Interviewer: What is the target, and where does the binder sit?

Designer: It is F420-dependent glucose-6-phosphate dehydrogenase from Actinomycetes. The binder, an 86-residue minibinder, lies mainly with its third helix against loops and helices bearing charged, aromatic and aliphatic side chains. Every structure and binding outcome here is predicted, not measured.

Interviewer: The target sequence is: MHIVIGLPNHIARVGGSLITEWAQRAEQYGFAGVTTIDRVVYPSLDSIVALSVAAGATRDLRLITNVLLAPLYPAAPLAKQLASLADISGNRLTLGLGVGRRTDDYTATGADFHQRGRVFDQTLELMRRAWQVDVVTGEVPLCPAPVQIPVLFGGASPATLRRVTTVGDGWAAGAVRDYTNQSSFADRVRVAWQQAGRTGKPWLNASVNFAFGDAATVHAGQANLRSYYGFVPEYAELNVADMVASPRDAVATVRAYRDLGFDGLLFHPTVASLHQLERLADAVL

The starting binder is: MIFEFAKTKEELMKMLKKMYKEFEKLVKKYPNKKYEKLLKKFKKLYEKMKKIYNEGGYSDDAFFFLIEEMEEGIIFETMEVISKYR

Each design mutates the best binder so far, the parent sequence. Binder D61 hydrogen-bonds to target T103, and binder E68 forms salt bridges with target R101 and R116. Should I expect D61Y/E68M to leave binding intact, or change it?

Designer: Change it, much for the worse, in the prediction. No reliable pose emerges, so I cannot describe new contacts or divide the blame.

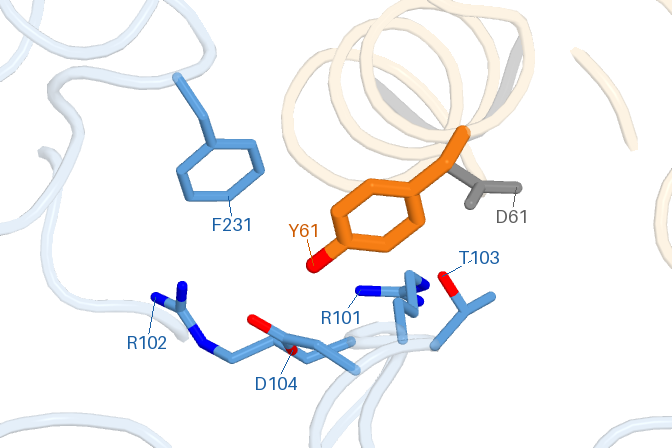
D61Y beside target R101, T103 and F231, with the old side chain gray, the new one orange and target residues blue. In every panel, a dashed line is a polar contact in that particular model; the text counts only contacts that most of the models share.

Interviewer: Binder E69 forms a salt bridge with target R101 and a hydrogen bond with target Y235. What would you anticipate from E69K?

Designer: A predicted decline. Lysine still rests against Y235 but loses those polar bonds, probably because a positive charge cannot pair with arginine.

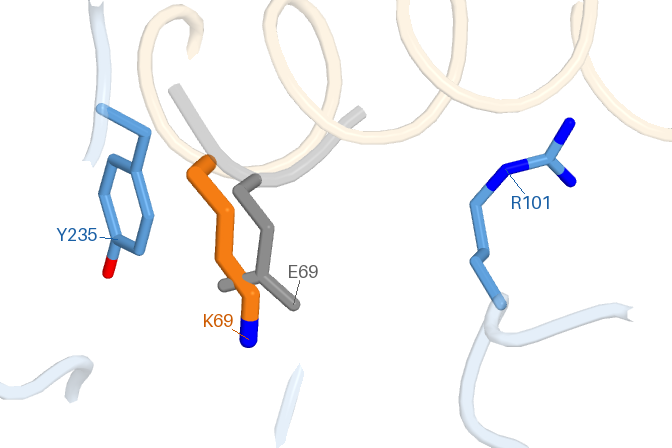
E69K with target R101 and Y235.

Interviewer: Binder F65 nestles among target R101, R102, Y229, F231, V232 and Y235, while binder E77 grazes target R188. Does F65G/E77Y weaken or strengthen the grip?

Designer: It greatly weakens the modelled grip, leaving the binder's placement uncertain. Removing such a well-surrounded ring is the likelier cause, although the mutations come together.

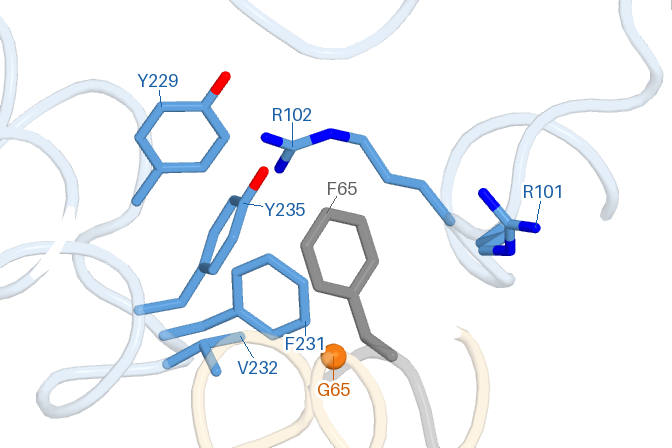
F65G, laid onto the parent's pose, with target R101, Y229, F231 and Y235.

Interviewer: Binder F76 lies against target S157 and P158. Would F76W bind better or worse than the parent sequence?

Designer: Worse, by prediction. Tryptophan keeps those contacts, but binder E72 loses its bonds to target R101 and the A156 backbone, and binder M70 leaves target Y235. The larger ring may nudge the helix aside.

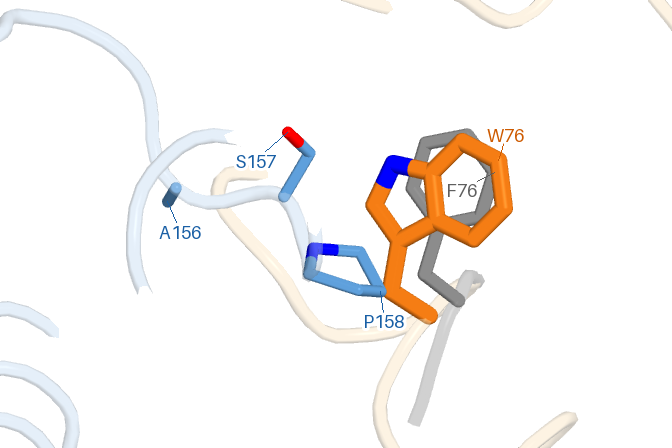
F76W with target A156, S157 and P158.

Interviewer: Binder L66 touches target V232, E234 and Y235. Does L66F reduce affinity?

Designer: No, predicted affinity increases. Phenylalanine keeps those neighbours and reaches target L238, while binder M70 gains target V176. The ring seems to fill this largely hydrophobic patch more fully. L66F joins the parent sequence.

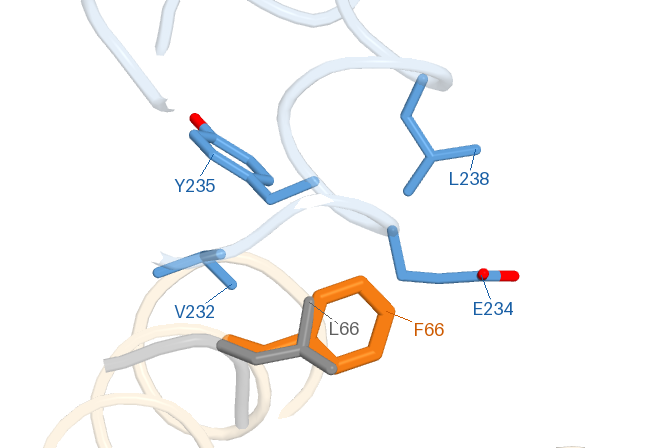
L66F with target V232, E234, Y235 and L238.

Interviewer: In the binder's second helix, K41 hydrogen-bonds to target N181; in its third, T78 has no lasting target contact. Should I expect K41R/T78V to change binding?

Designer: Yes, for the better, as modelled. Arginine keeps the hydrogen bond and also meets target T180. Binder E72 gains target S157, and binder F76 gains target L161 and F185, though binder M1 leaves target R116. Arginine's reach may help, but V78, still off the interface, could act indirectly. Both mutations carry forward.

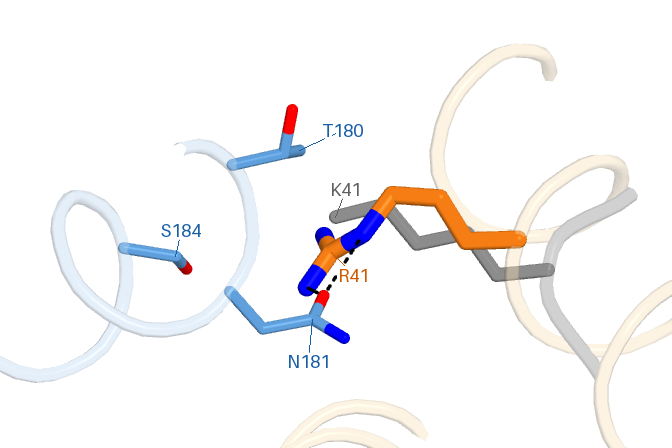
K41R with target T180, N181 and S184.

Interviewer: Binder E68 pairs with target R101 and R116, and binder E77 now hydrogen-bonds to target S184 and leans on target R188. What would you anticipate from E68M/E77F?

Designer: A decline in predicted binding. Methionine touches R101 without the salt bridges, and phenylalanine gives up the hydrogen bond and only brushes R188. Binder F76 also loses target L161, F185 and R188, so disturbed packing there may contribute.

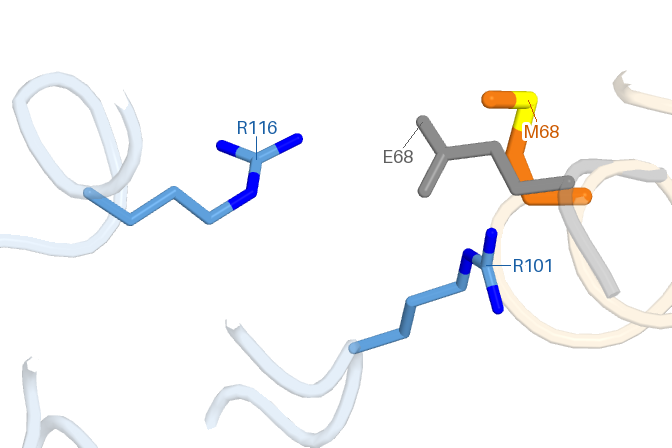
E68M with target R101 and R116.

Interviewer: Binder E36 has no persistent target partner, while binder F65 sits among target R101, R102, F231, V232 and Y235. Does E36K/F65Y weaken or strengthen the grip?

Designer: It weakens the computed grip sharply. Tyrosine keeps those neighbours and K36 stays off the interface, but binder M70, E72 and F76 each lose some packing. The added hydroxyl may fit poorly, though the charge reversal could also matter.

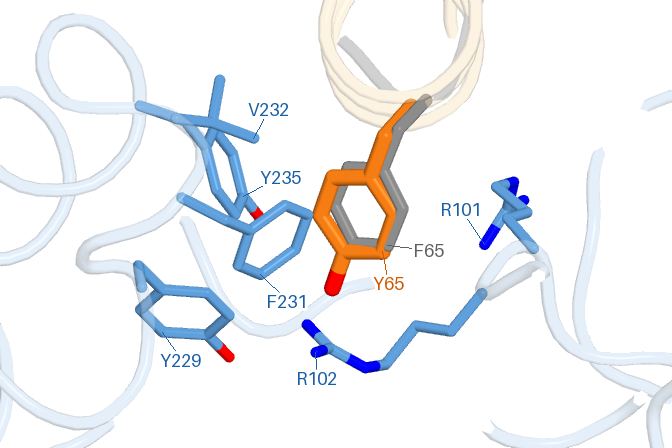
F65Y with target R101, Y229, F231 and Y235.

Interviewer: Binder E69 has its salt bridge to target R101 and contacts target Y235. Would E69Y bind better or worse than the parent sequence?

Designer: Far worse, in the prediction. Tyrosine retains only Y235, and binder E72 loses its own bridge to R101 too. Together with E69K, this suggests that R101 needs an acidic partner here.

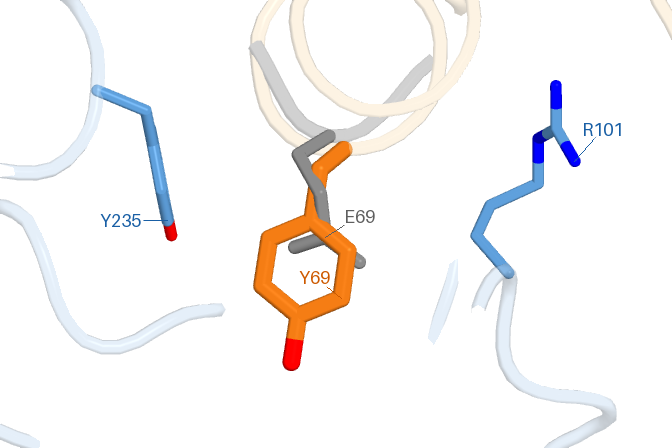
E69Y with target R101 and Y235.

Interviewer: Binder E68 bridges target R101 and R116, and binder F76 covers target S157, P158, L161, F185 and R188. Does E68W/F76Q reduce affinity?

Designer: Yes, predicted affinity falls steeply, and there is no trustworthy pose to inspect. Polar glutamine plausibly suits the ring's patch poorly, but the bulky tryptophan may share responsibility.

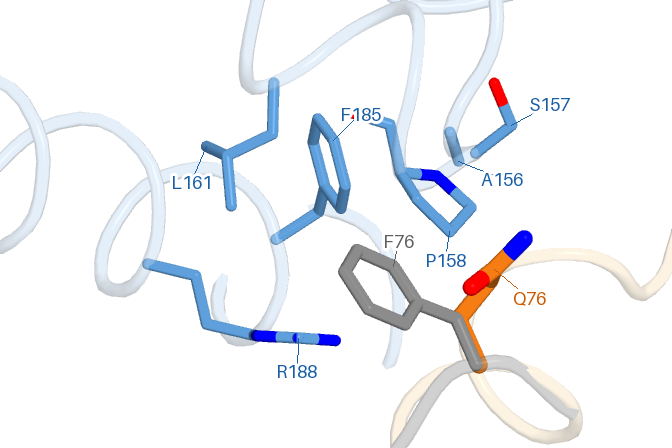
F76Q, laid onto the parent's pose, with target P158, L161, F185 and R188.

Interviewer: Binder E72 pairs with target R101, hydrogen-bonds to the target's A156 backbone and touches its S157, beside the patch under binder F76. Should I expect E72D/F76L to leave binding intact?

Designer: No, modelled binding becomes much worse. Aspartate loses those partners and lies against target N181, near the like charge of target D178. Leucine keeps only target P158 and R188. Both mutations preserve the general chemistry, but each seems to lack the reach.

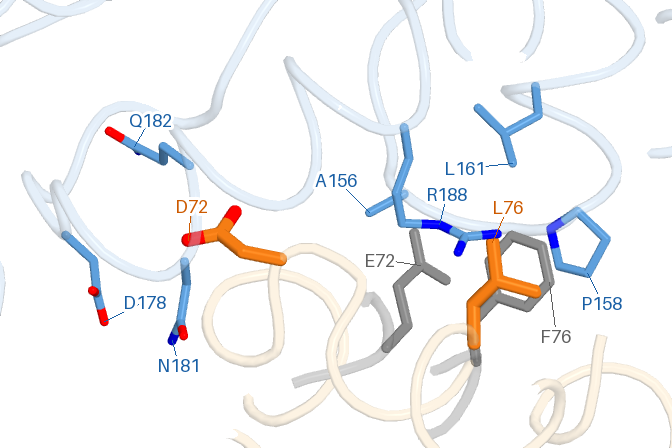
E72D/F76L with target A156, P158, D178, N181 and R188.

Interviewer: Binder A62 touches target F231, and binder F66 spans target V232, E234, Y235 and L238. What would you anticipate from A62V/F66I?

Designer: A large predicted decline. Valine adds V232, but isoleucine holds only V232, and binder D61 loses its hydrogen bond to target T103. Lost aromatic coverage is a likely cause, and both new side chains branch near the backbone, which helices tend to disfavor.

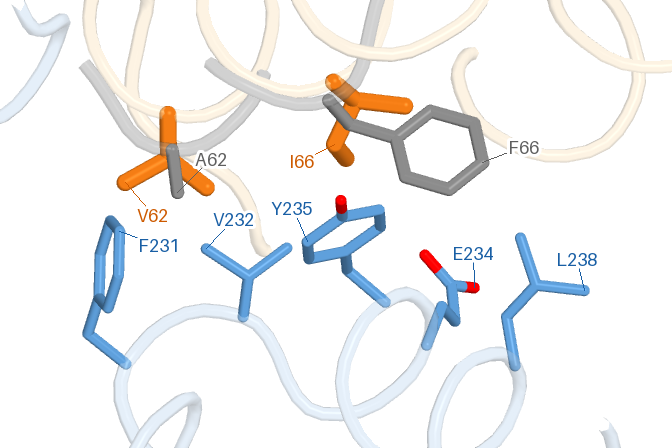
A62V/F66I with target F231, V232, E234, Y235 and L238.

Interviewer: Binder I74 rests on target N181, and binder E80 forms a salt bridge with target R188. Does I74V/E80D weaken or strengthen the grip?

Designer: It strengthens the predicted grip. Valine only skims N181, aspartate keeps the bridge, and binder F3 picks up target R116. These small shifts do not clearly explain the gain. Both mutations enter the parent sequence.

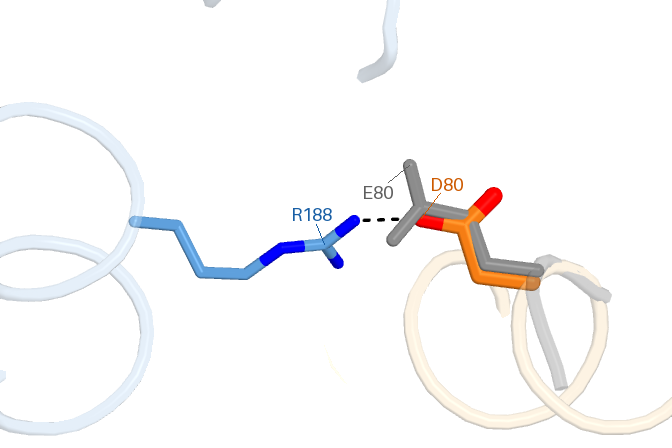
E80D with target R188.

Interviewer: Binder I52, in the second helix, contacts target E234. Would I52L bind better or worse?

Designer: Neither; the prediction is about the same. Leucine also meets E234, apparently doing the same job, while contacts shuffle at the binder's N-terminus. The parent sequence keeps I52.

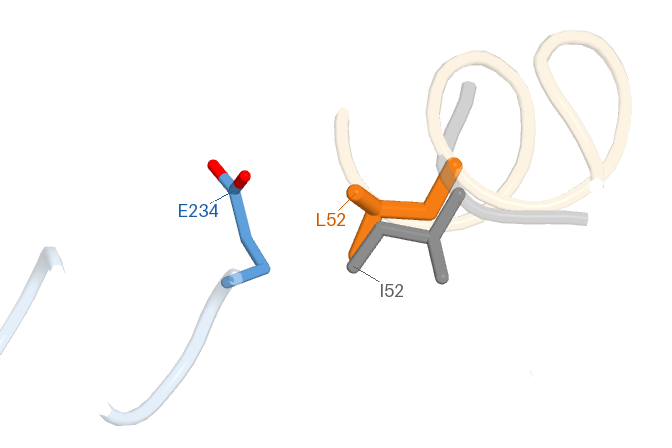
I52L with target E234.

Interviewer: Binder F3, in the N-terminal loop, lies on target F113 and R116, and binder E68 pairs with target R101 and R116. Does F3P/E68L reduce affinity?

Designer: Yes, computed affinity decreases. Proline makes no lasting contact, leucine touches R101 without salt bridges, and binder F76 slips from target L161 and F185. Either mutation could be responsible.

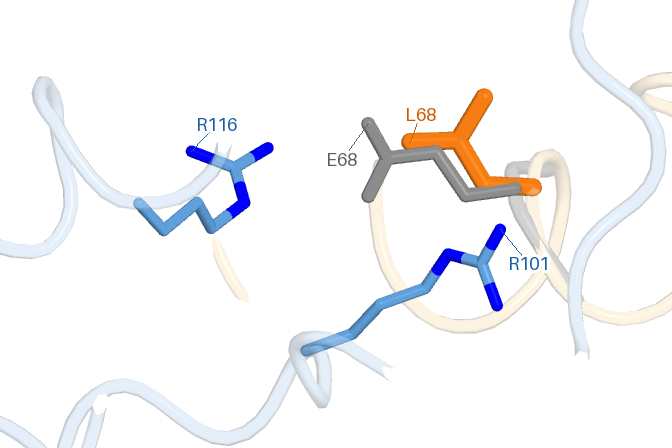
E68L with target R101 and R116.

Interviewer: Given those salt bridges from binder E68 to target R101 and R116, should I expect E68G alone to leave binding intact, or change it?

Designer: Leave it intact, as predicted. The bridges vanish, but the glycine backbone hydrogen-bonds to R101, and binder E72 gains a bond to the backbone of target S157, which may compensate. Lost charge alone therefore seems not to explain the other designs mutated here; their hydrophobic replacements or accompanying mutations may. The parent sequence keeps E68.

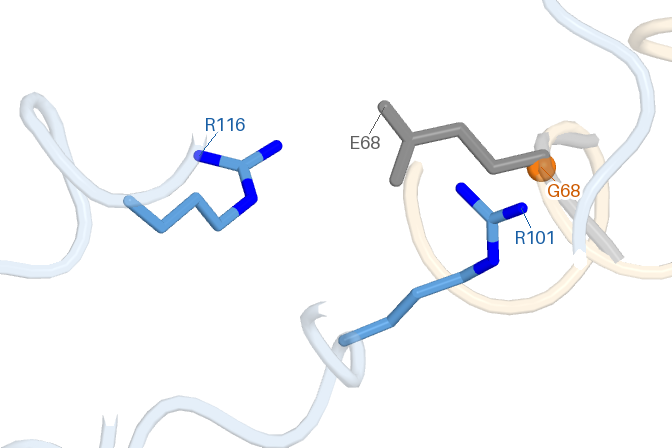
E68G with target R101 and R116.

Interviewer: Binder K37, in the second helix, makes no regular contact with the target. What would you anticipate from K37E?

Designer: Essentially no change in predicted binding. Glutamate finds no target partner either, which probably explains the tolerance. K37 stays.

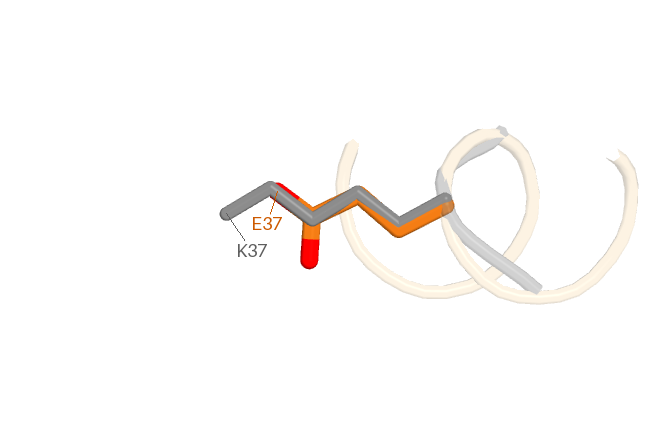
K37E, with no target residue near enough to draw.

Interviewer: Which design comes out best overall?

Designer: The one carrying K41R/L66F/I74V/T78V/E80D. It is predicted to bind far better than the starting binder, with a confidently modelled interface. Its sequence is: MIFEFAKTKEELMKMLKKMYKEFEKLVKKYPNKKYEKLLKRFKKLYEKMKKIYNEGGYSDDAFFFFIEEMEEGVIFEVMDVISKYR

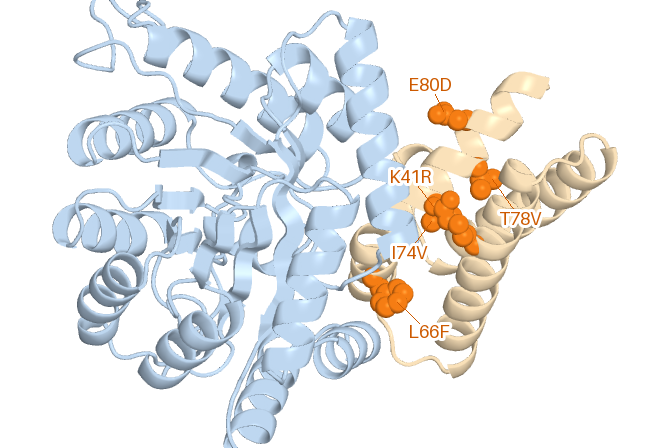
The whole final complex, with the target pale blue, the binder pale orange and side chains that differ from the start as orange spheres.

Interviewer: So what does this target want from a binder?

Designer: The predictions favor a helix with phenylalanines on either side of an acidic centre. Binder F65 and F66 cover the target surface around V232 and Y235, with the clearest evidence at position 66, where phenylalanine alone improves on leucine. Binder F76 covers target P158, L161 and F185, and enlarging it to tryptophan is unfavorable. Between these rings, binder E69 and E72 pair with target R101. Position 69 appears to need the negative charge, and position 72 probably needs glutamate's length as well.

Around the edges, the favored design places binder R41 by target T180 and N181, and binder D80 by target R188, though each arrives alongside a valine mutation and cannot take sole credit. Binder position 68 tolerates glycine despite losing its salt bridges, 52 accepts leucine, and 37 accepts a charge reversal.

The predictions argue against lysine or tyrosine at binder position 69. Less firmly, because the evidence comes from paired mutations, they also argue against shortening E72, putting large hydrophobic residues at 68, adding a hydroxyl to F65, or trading the helix's interface phenylalanines for smaller side chains.